Engineer: A tryptophan stands out at this site, near a pair of glycines and an arginine-rich helix. The target is 5-formyltetrahydrofolate cyclo-ligase from Synechococcales, and the binder is a 67-residue helical miniprotein.

Target sequence: MSAAAAARKAEQRRHWRRQRKQAMTQVAADLTAAVHAGLRQLQRPGRLGLFWPLGAEARLLDPAPSWPGGLALPRTEASGLVYLSWQPGAALTGDHCGIPAPGGMALAPEQLGLLLVPALACSSDGMRLGSGGGWYDRLRAQPAWRAVPALMVLPQCCSKVRLAVDPWDVPFSGWITEQGMELLEPLEC

Starting binder: LTIGLKEDINELARAHKNEGKSAEQIIAEFLSIFGEDINPAEQAKAAEMVRTYFEYGEEAFYKRFFN

Modelled complex:
């Protein structure tokens, strides 16, 4: 990424971080409920990848969604993101970025049925504005991880907005807001 | 500083270093974007983070400022 492009993304992150924080003061509970409702419509083999919420991100770990294949959380490592099995109540320790993460063996991408990913904003064609660091973008640059469907979770007012994005960014499968789930393509079971 | 702002520092520092820019150019760019959102102590911490990235690299940056 060029320095000019990085600066444009940082300015967008400042704006949308503020917008998401403000929106979440009003919609956090409705967003959590909408995620649970959307997940009941998506029955896929494999584990559901969640995330540890940072700041104004959606709260999805207590209570955790019901998902037959079980749950997973990411762990940030120096080499990139991995996903590990998790169940509510299991011990978590700080990862490379100081984010609580489970221990254990890294999961293969084929063991994941769906990823839920936080976002500051998204475009109507499925491009994500993340918090920086590019962890999900680097994960999804790998073809096997790109094959795992991924949905962004964010407030409606932050969705379907104009974004300056990198040309190499891989679009997401859709998003969930407090107004519901939007899929850009059908998710096959 | 929040994890998100630390990641912004990392991304800006990496991109500017790849273009041969100085640590001071990166500090100026970060403060032009975020300076009004953070207090002077946080601004000084951000400058320290950029200089650490430049002097010791990304691995040292994460080890020192994220844990």
């Amino acid at each position: 990424m060029s320095a000019a492009a990085a600066a444009r993304k940082a300015e967008q992150r400042r704006h949308w971080r503020r917008q998401r924080k403000q929106a979440m003061t009003q919609v956090a509970a409705d967003l959590t409920a909408a995620v649970h409702a959307g997940l009941r419509q998506l029955q896929r083999p494999g584990r559901l990848g969640l995330f540890w919420p940072l700041g104004a991100e959606a709260r999805l770990l207590d209570p955790a969604p019901s998902w037959p294949g079980g749950l997973a959380l990411p762990r940030t490592e120096a080499s990139g993101l991995v996903y590990l099995s998790w169940q509510p109540g299991a011990a978590l320790t700080g990862d490379h970025c100081g984010i609580p993460a489970p221990g254990g063996m890294a999961l293969a991408p084929e063991q994941l049925g769906l990823l839920l990913v936080p976002a500051l904003a998204c475009s109507s064609d499925g491009m994500r504005l993340g918090s920086g660091g590019g962890w999900y973008d680097r994960l999804r640059a790998q073809p096997a991880w790109r094959a795992v469907p991924a949905l962004m979770v964010l407030p409606q007012c932050c969705s379907k907005v104009r974004l300056a994005v990198d040309p190499w960014d891989v679009p997401f499968s859709g998003w969930i807001t407090e107004q519901g789930m939007e899929l850009l393509e059908p998710l096959e079971c | 500083l929040t994890i998100g702002l630390k990641e912004d520092i990392n991304e800006l520092a990496r991109a500017h270093k790849n273009e041969g820019k100085s640590a001071e150019q990166i500090i100026a760019e970060f403060l032009s974007i975020f300076g009004e959102d953070i207090n002077p102590a946080e601004q000084a911490k951000a400058a320290e983070m950029v200089r650490t990235y430049f002097e010791y690299g990304e691995e040292a940056f994460y080890k020192r400022f994220f844990n």

Analyst: That tryptophan is the target's W135. Every structure here is computed, as is every gain or loss in binding, and none is confirmed by measurement. Mutations are always in the binder, and each mutant is compared with the reference, the best design so far.

Engineer: P40, in helix 3, has no steady contact with the target. Evaluate P40E: better binder, worse, or equivalent?

Analyst: A better binder, by prediction, so P40E enters the reference. E40 makes no steady contact either, leaving the gain unexplained by the interface. Replacing proline may simply suit the helix.

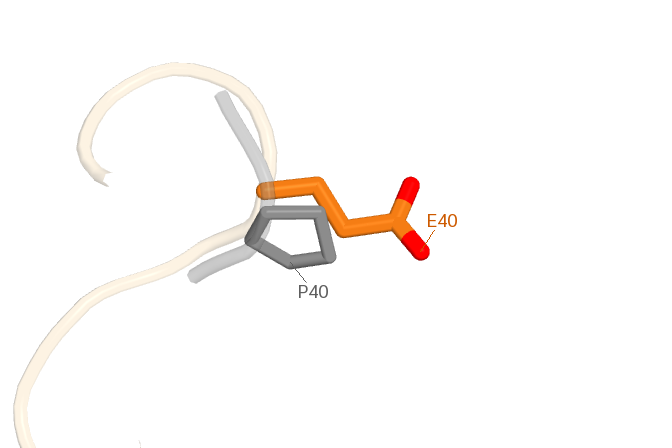
P40E, with no target residue near enough to draw; close-ups show old side chains gray, new ones orange and target residues blue. The close-ups each come from a single predicted structure, whose polar contacts are dashed; the text follows the consensus of the predictions, so the two can differ.

Engineer: F34 packs on the target's A10 and R14, while F66 lies against its C97 and shares a backbone hydrogen bond with G98. Would F34Q/F66I be expected to raise or lower binding?

Analyst: Lower it sharply, most likely. No reliable bound structure emerges. Losing either aromatic ring could be responsible.

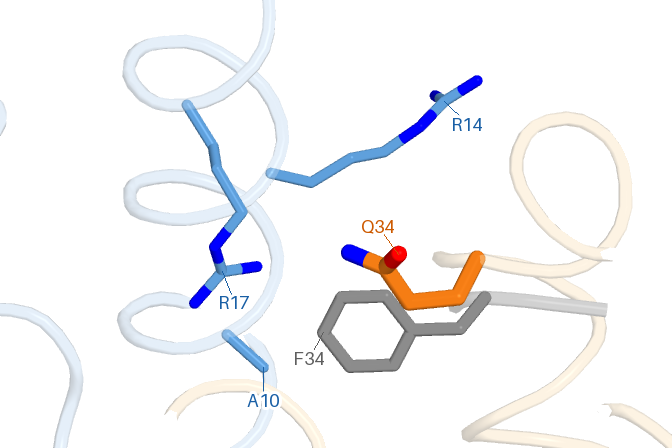
F34Q beside target A10, R14 and R17.

Engineer: A15 grazes the target's M1, S2, A3 and A6, and D37 forms salt bridges with its R14 and R18. With A15M/D37Y, does the binder become less sticky?

Analyst: Yes, far less in the prediction, which cannot place it with confidence. Crowding at 15 and the lost charge at 37 are both plausible causes.

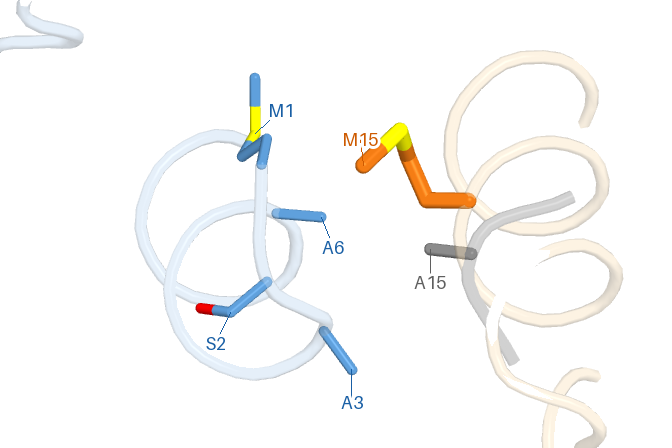
A15M beside target M1, S2, A3 and A6.

Engineer: In helix 1, I3 rests on the target's L54 and I99, and L12 on its A6, A7 and A10. How does I3V/L12Y rate?

Analyst: As a much worse predicted binder, with no dependable binding mode. Valine may fall short of the hydrophobic patch, or tyrosine may be too large against the alanines.

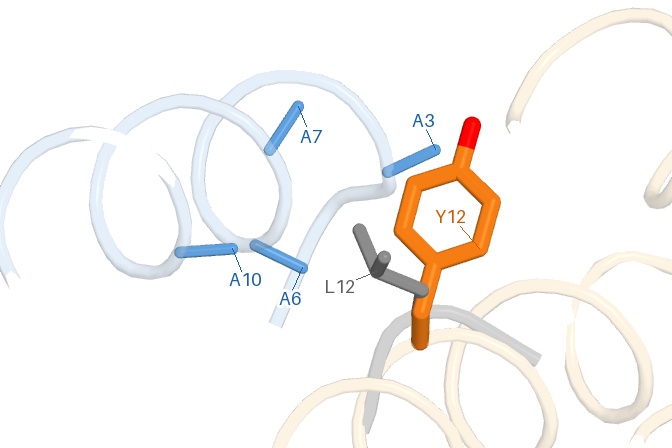
L12Y beside target A3, A6, A7 and A10.

Engineer: H16 contacts the target's A3, and Y62, in helix 4, its H96, C97 and W135. Should H16Q/Y62T raise or lower binding?

Analyst: The expectation is a steep drop, and the binder's placement is uncertain. Threonine probably cannot cover what tyrosine does, though H16Q may contribute.

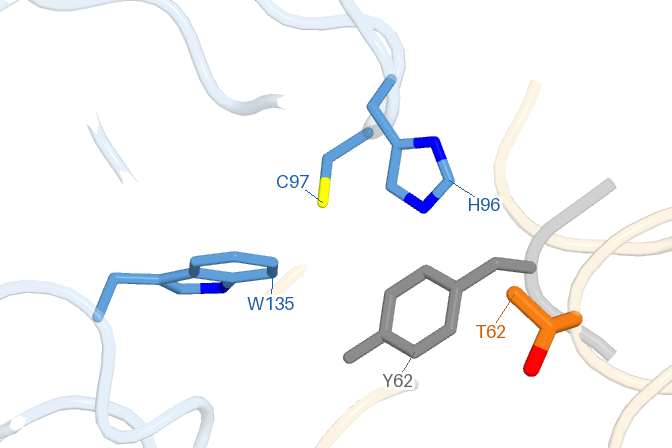
Y62T beside target H96, C97 and W135.

Engineer: E7 lies over the target's G132 and G133 and hydrogen-bonds to W135. F34 sits on its A10 and R14. Is E7D/F34I less sticky?

Analyst: Yes, much less, as computed, again without a trustworthy complex. Aspartate may be too short to reach W135, but its effect can't be separated from that of F34I.

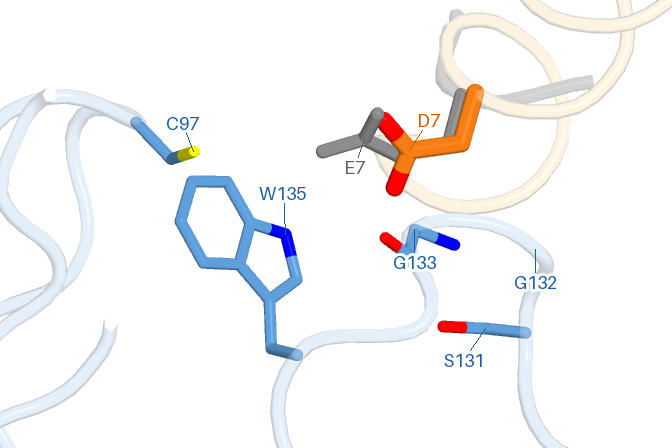
E7D beside target C97, S131, G132, G133 and W135.

Engineer: E7 has those same glycine and W135 contacts, while F61, in helix 4, has no steady partner on the target. Is E7W/F61L better, worse, or equivalent?

Analyst: Predicted to be far better, and both mutations join the reference. W7 gives up the hydrogen bond but packs against the target's L54, C97, I99, S131, G132, G133 and W135. L61 stays off the interface. Glycines leave room for a broad ring, and the hydrophobic neighbors can bury it, so W7 is the likely source, although it isn't tested alone.

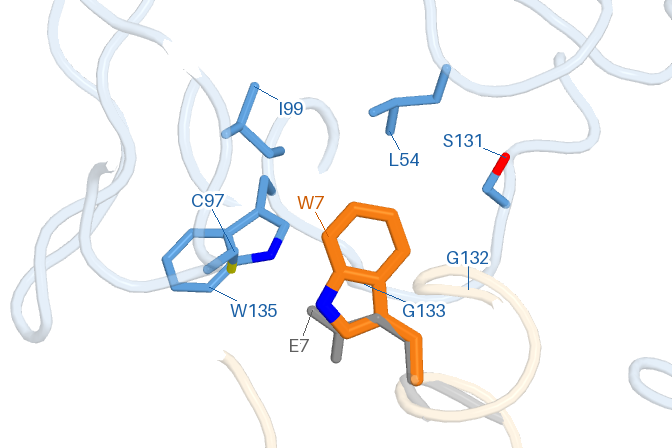
E7W among target L54, C97, I99, S131, G132, G133 and W135.

Engineer: W7 now fills that pocket, and E55, in helix 3, makes no lasting target contact. Which way would W7M/E55R move binding?

Analyst: Far down, most likely. M7 keeps only the target's C97, G132 and W135, and R55 finds no partner. The binder's D37 adds packing on target R14, without rescuing the mutant. A slim, flexible chain seems a poor substitute for the ring, though E55R could share the blame.

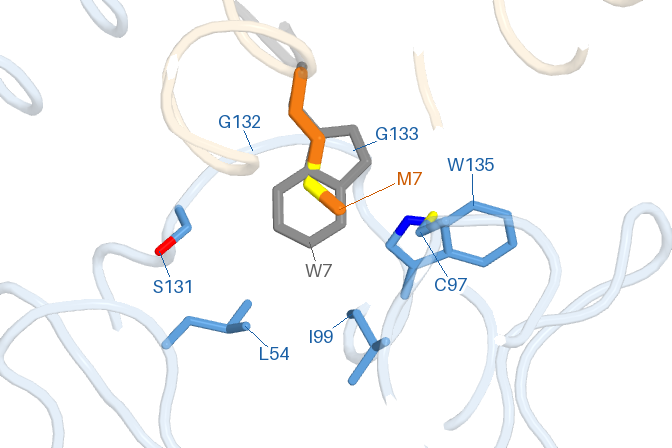
W7M among target L54, C97, I99, S131, G132, G133 and W135.

Engineer: D37, in helix 2, pairs with the target's R14 and R18. Does D37A make the binder less sticky?

Analyst: Yes, it is predicted to be less sticky. A37 loses both salt bridges, and a new hydrogen bond from the backbone of binder G4 to target R17 doesn't compensate. As a lone mutation, this is direct support for an acid beside those arginines.

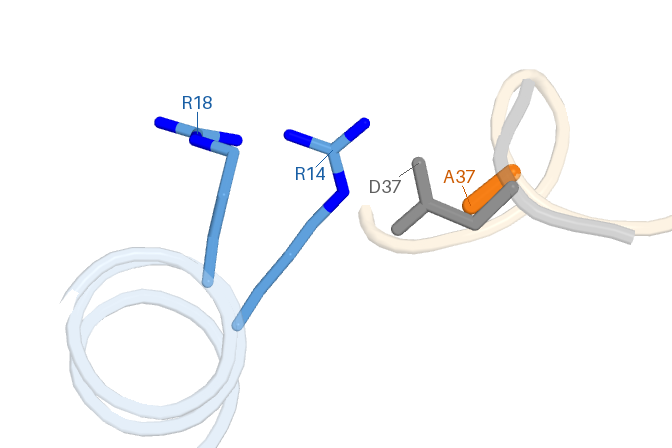
D37A beside target R14 and R18.

Engineer: D8 forms salt bridges with the target's R13 and R17, and E29, in helix 2, just brushes its A7. What is the verdict on D8E/E29I?

Analyst: A far worse binder, computationally. E8 keeps both bridges and adds packing on target A10 and R13. I29 has no steady contact, and the binder's E11 leaves target M1. These changes hardly explain so large a drop. The longer acid might shift helix 1, or I29 might disturb the binder itself.

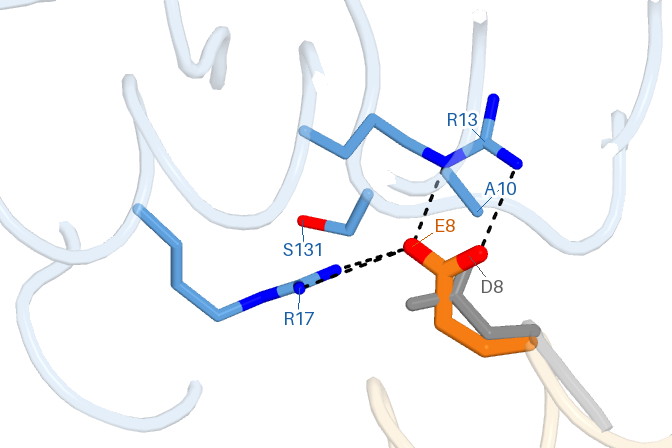
D8E beside target A10, R13, R17 and S131.

Engineer: A15 lightly meets the target's M1, S2, A3 and A6, and F34 covers its A10 and R14. Would A15L/F34V raise or lower binding?

Analyst: Lower it greatly, by prediction. L15 packs on target M1 and A3, while V34 keeps only R14. The binder's L12 loses target A10, though its E11 gains A6 and its D37 packs on R14. Extra bulk at one spot and less at another may change how the helices sit together.

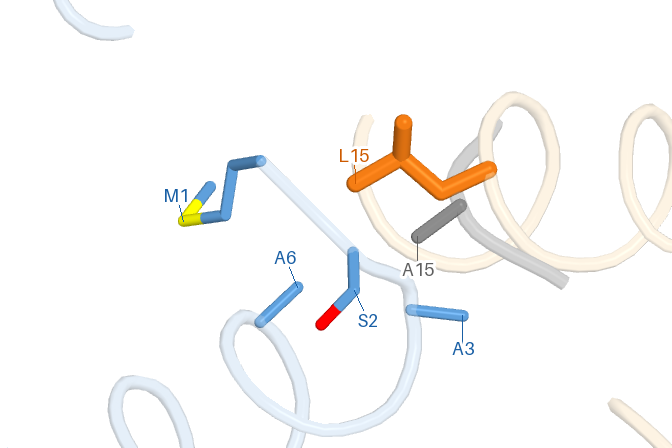
A15L beside target M1, S2, A3 and A6.

Engineer: Take that lightly touching A15 by itself. Is A15W less sticky?

Analyst: Yes, less sticky in the model. Yet W15 packs on target M1, S2, A3 and A6, and binder D37 adds packing on R14, so the contacts alone don't explain it. A ring against a possibly mobile chain end may gain little while crowding the fit.

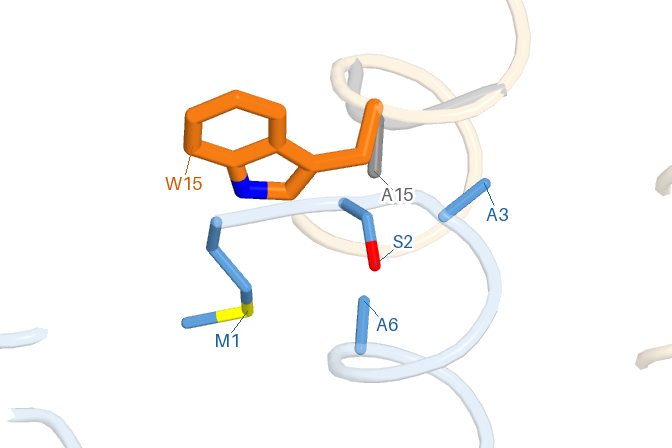
A15W beside target M1, S2, A3 and A6.

Engineer: F34 touches the target's A10 and R14, and D37 bridges to its R14 and R18. Evaluate F34L/D37Y.

Analyst: A worse binder, as predicted. Y37 packs against both arginines and hydrogen-bonds to them, but carries no charge. L34 keeps only R14, and binder L12 loses target A10. Together with D37A, this suggests neutral contacts don't replace the salt bridges, although F34L may also cost something.

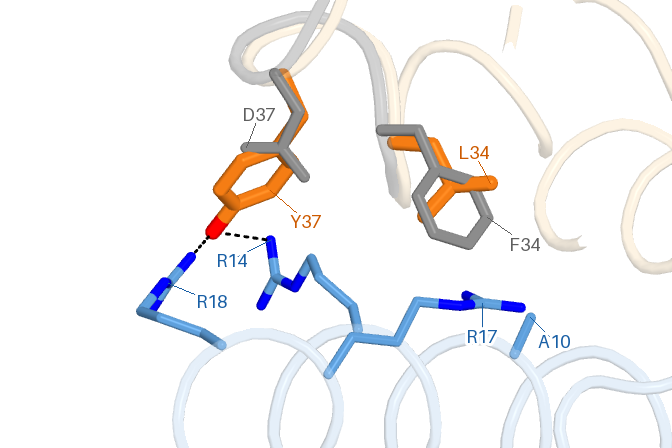
F34L/D37Y beside target A10, R14, R17 and R18.

Engineer: H16 leans on the target's A3, and I26, in helix 2, has no steady target contact. Should H16F/I26A raise or lower binding?

Analyst: Raise it, most likely, and both mutations carry into the reference. F16 still packs on target A3, now joined by the binder's K21, while A26 stays clear of the target. Binder L12 loses target A10 here too, so that contact seems dispensable. A less polar ring may suit the alanine's methyl group, but I26A could also help by adjusting the binder's own packing.

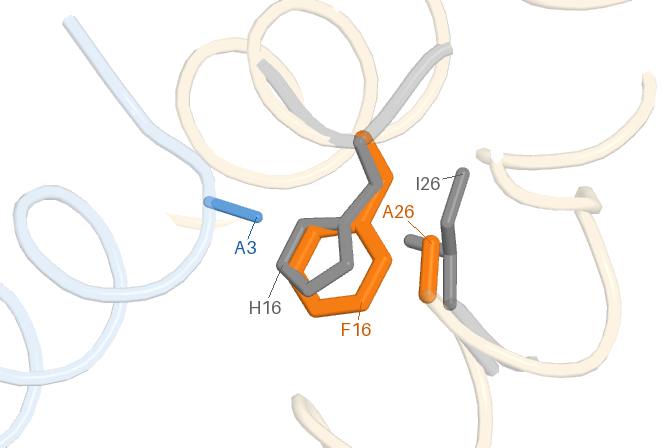
H16F/I26A with target A3.

Engineer: The binder's E11 packs on target M1 and forms a salt bridge with R13. Does E11D make it less sticky?

Analyst: No, about equally sticky by prediction, so the reference stands. D11 keeps the bridge and loses M1, suggesting that this packing matters little.

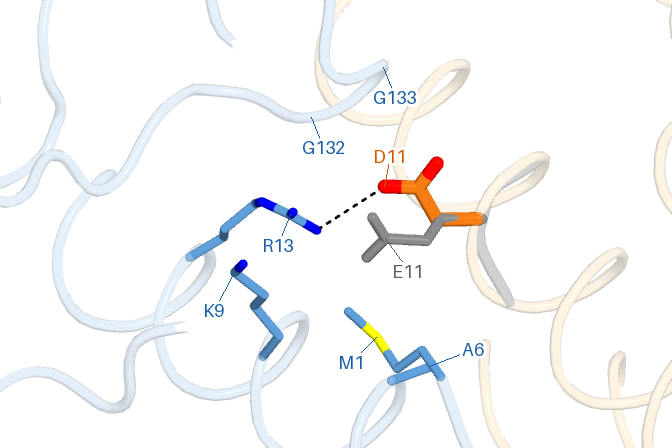
E11D beside target M1, A6, K9, R13, G132 and G133.

Engineer: G4 skims the target's R17 and S131. I33 packs on the target's A7, A10 and E11, and its backbone hydrogen-bonds to R14. Is G4D/I33R better, worse, or equivalent?

Analyst: Worse, in the prediction. D4 packs and forms a salt bridge with target R17, and R33 does both with target E11 while keeping the backbone bond. A like-charge approach between binder E29 and target E11 also disappears. However, R33 no longer covers the alanines. That lost hydrophobic packing may outweigh the new charge pairs, or position 4 may need to stay small.

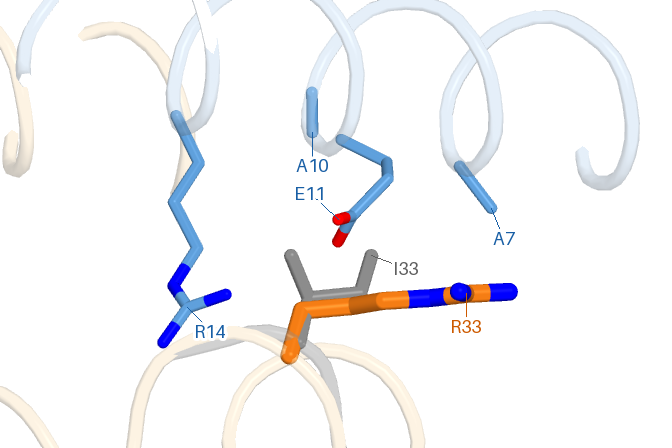
I33R beside target A7, A10, E11 and R14.

Engineer: F34 sits against the target's A10 and R14, and E36 only grazes R14. Would F34I/E36K be expected to raise or lower binding?

Analyst: Neither; it would likely stay about the same, and the reference is kept. I34 touches only R14, and K36 has no steady contact. Binder G4 gains a backbone hydrogen bond to target R17, and D37 packs on R14. So the ring at 34 isn't essential in this setting, which hints that E7D drives the loss in E7D/F34I, though the backgrounds differ.

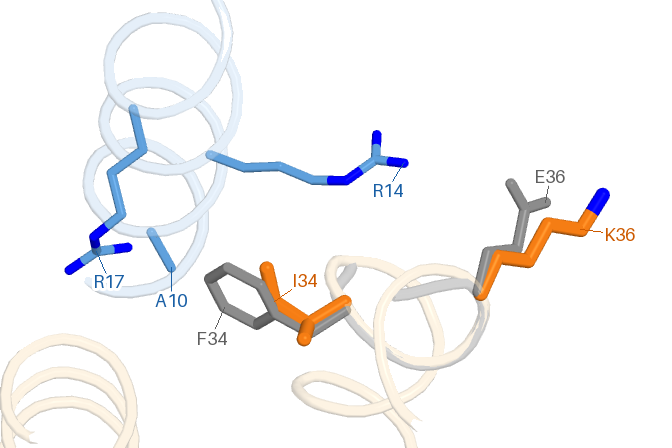
F34I/E36K beside target A10, R14 and R17.

Engineer: The binder's E11 still has its contact with target M1 and its bridge to R13. Is E11S less sticky?

Analyst: No, the predicted stickiness is about equal, and the reference doesn't change. S11 merely brushes target A6 and G132, while binder L12 regains A10. The lost bridge seems to cost little, perhaps because binder D8 also pairs with R13.

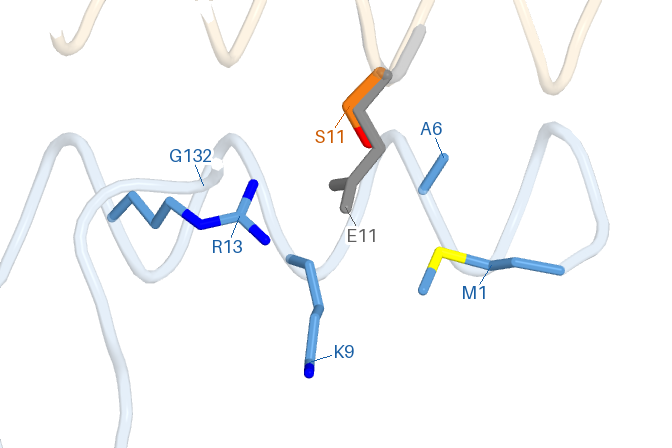
E11S beside target M1, A6, K9, R13 and G132.

Engineer: Which design comes out best overall?

Analyst: The one carrying E7W/H16F/I26A/P40E/F61L. Its modelled interface is confident, and its predicted binding is far better than that of the starting design.

Final binder: LTIGLKWDINELARAFKNEGKSAEQAIAEFLSIFGEDINEAEQAKAAEMVRTYFEYGEEALYKRFFN

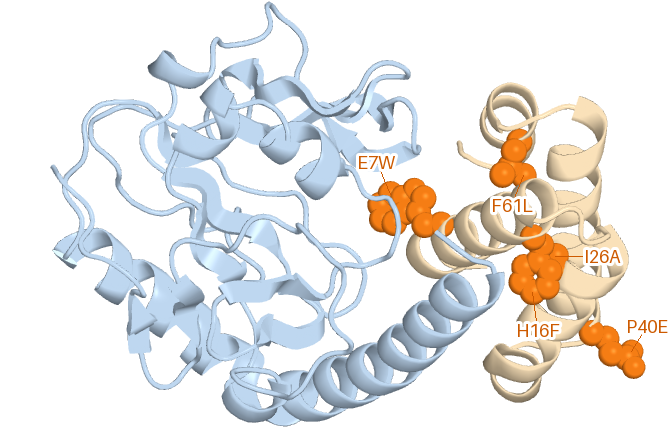
The whole final complex, with the target pale blue, the binder pale orange and side chains that differ from the start as orange spheres.

Engineer: What does this target want from a binder?

Analyst: The predictions favor a broad aromatic, tryptophan, at binder position 7, filling the pocket between the target's W135, glycine pair, L54 and I99. Binder I3, Y62 and F66 pack around that region. Along the target's first helix, they favor hydrophobic side chains against the alanines, with L12, F16 and I33, and short acids against the arginines, with D8 and D37. Most of these assignments rest on paired mutations. The firmest evidence from single mutations is for aspartate at 37 and for alanine over tryptophan at 15.

Position 11 tolerates aspartate or serine, and 34 can take isoleucine, at least alongside E36K. The predictions argue against bulk at 15, removing the charge at 37, shrinking the rings at 7 or 62, and trading hydrophobic cover for extra salt bridges. More contacts alone don't reliably mean better predicted binding.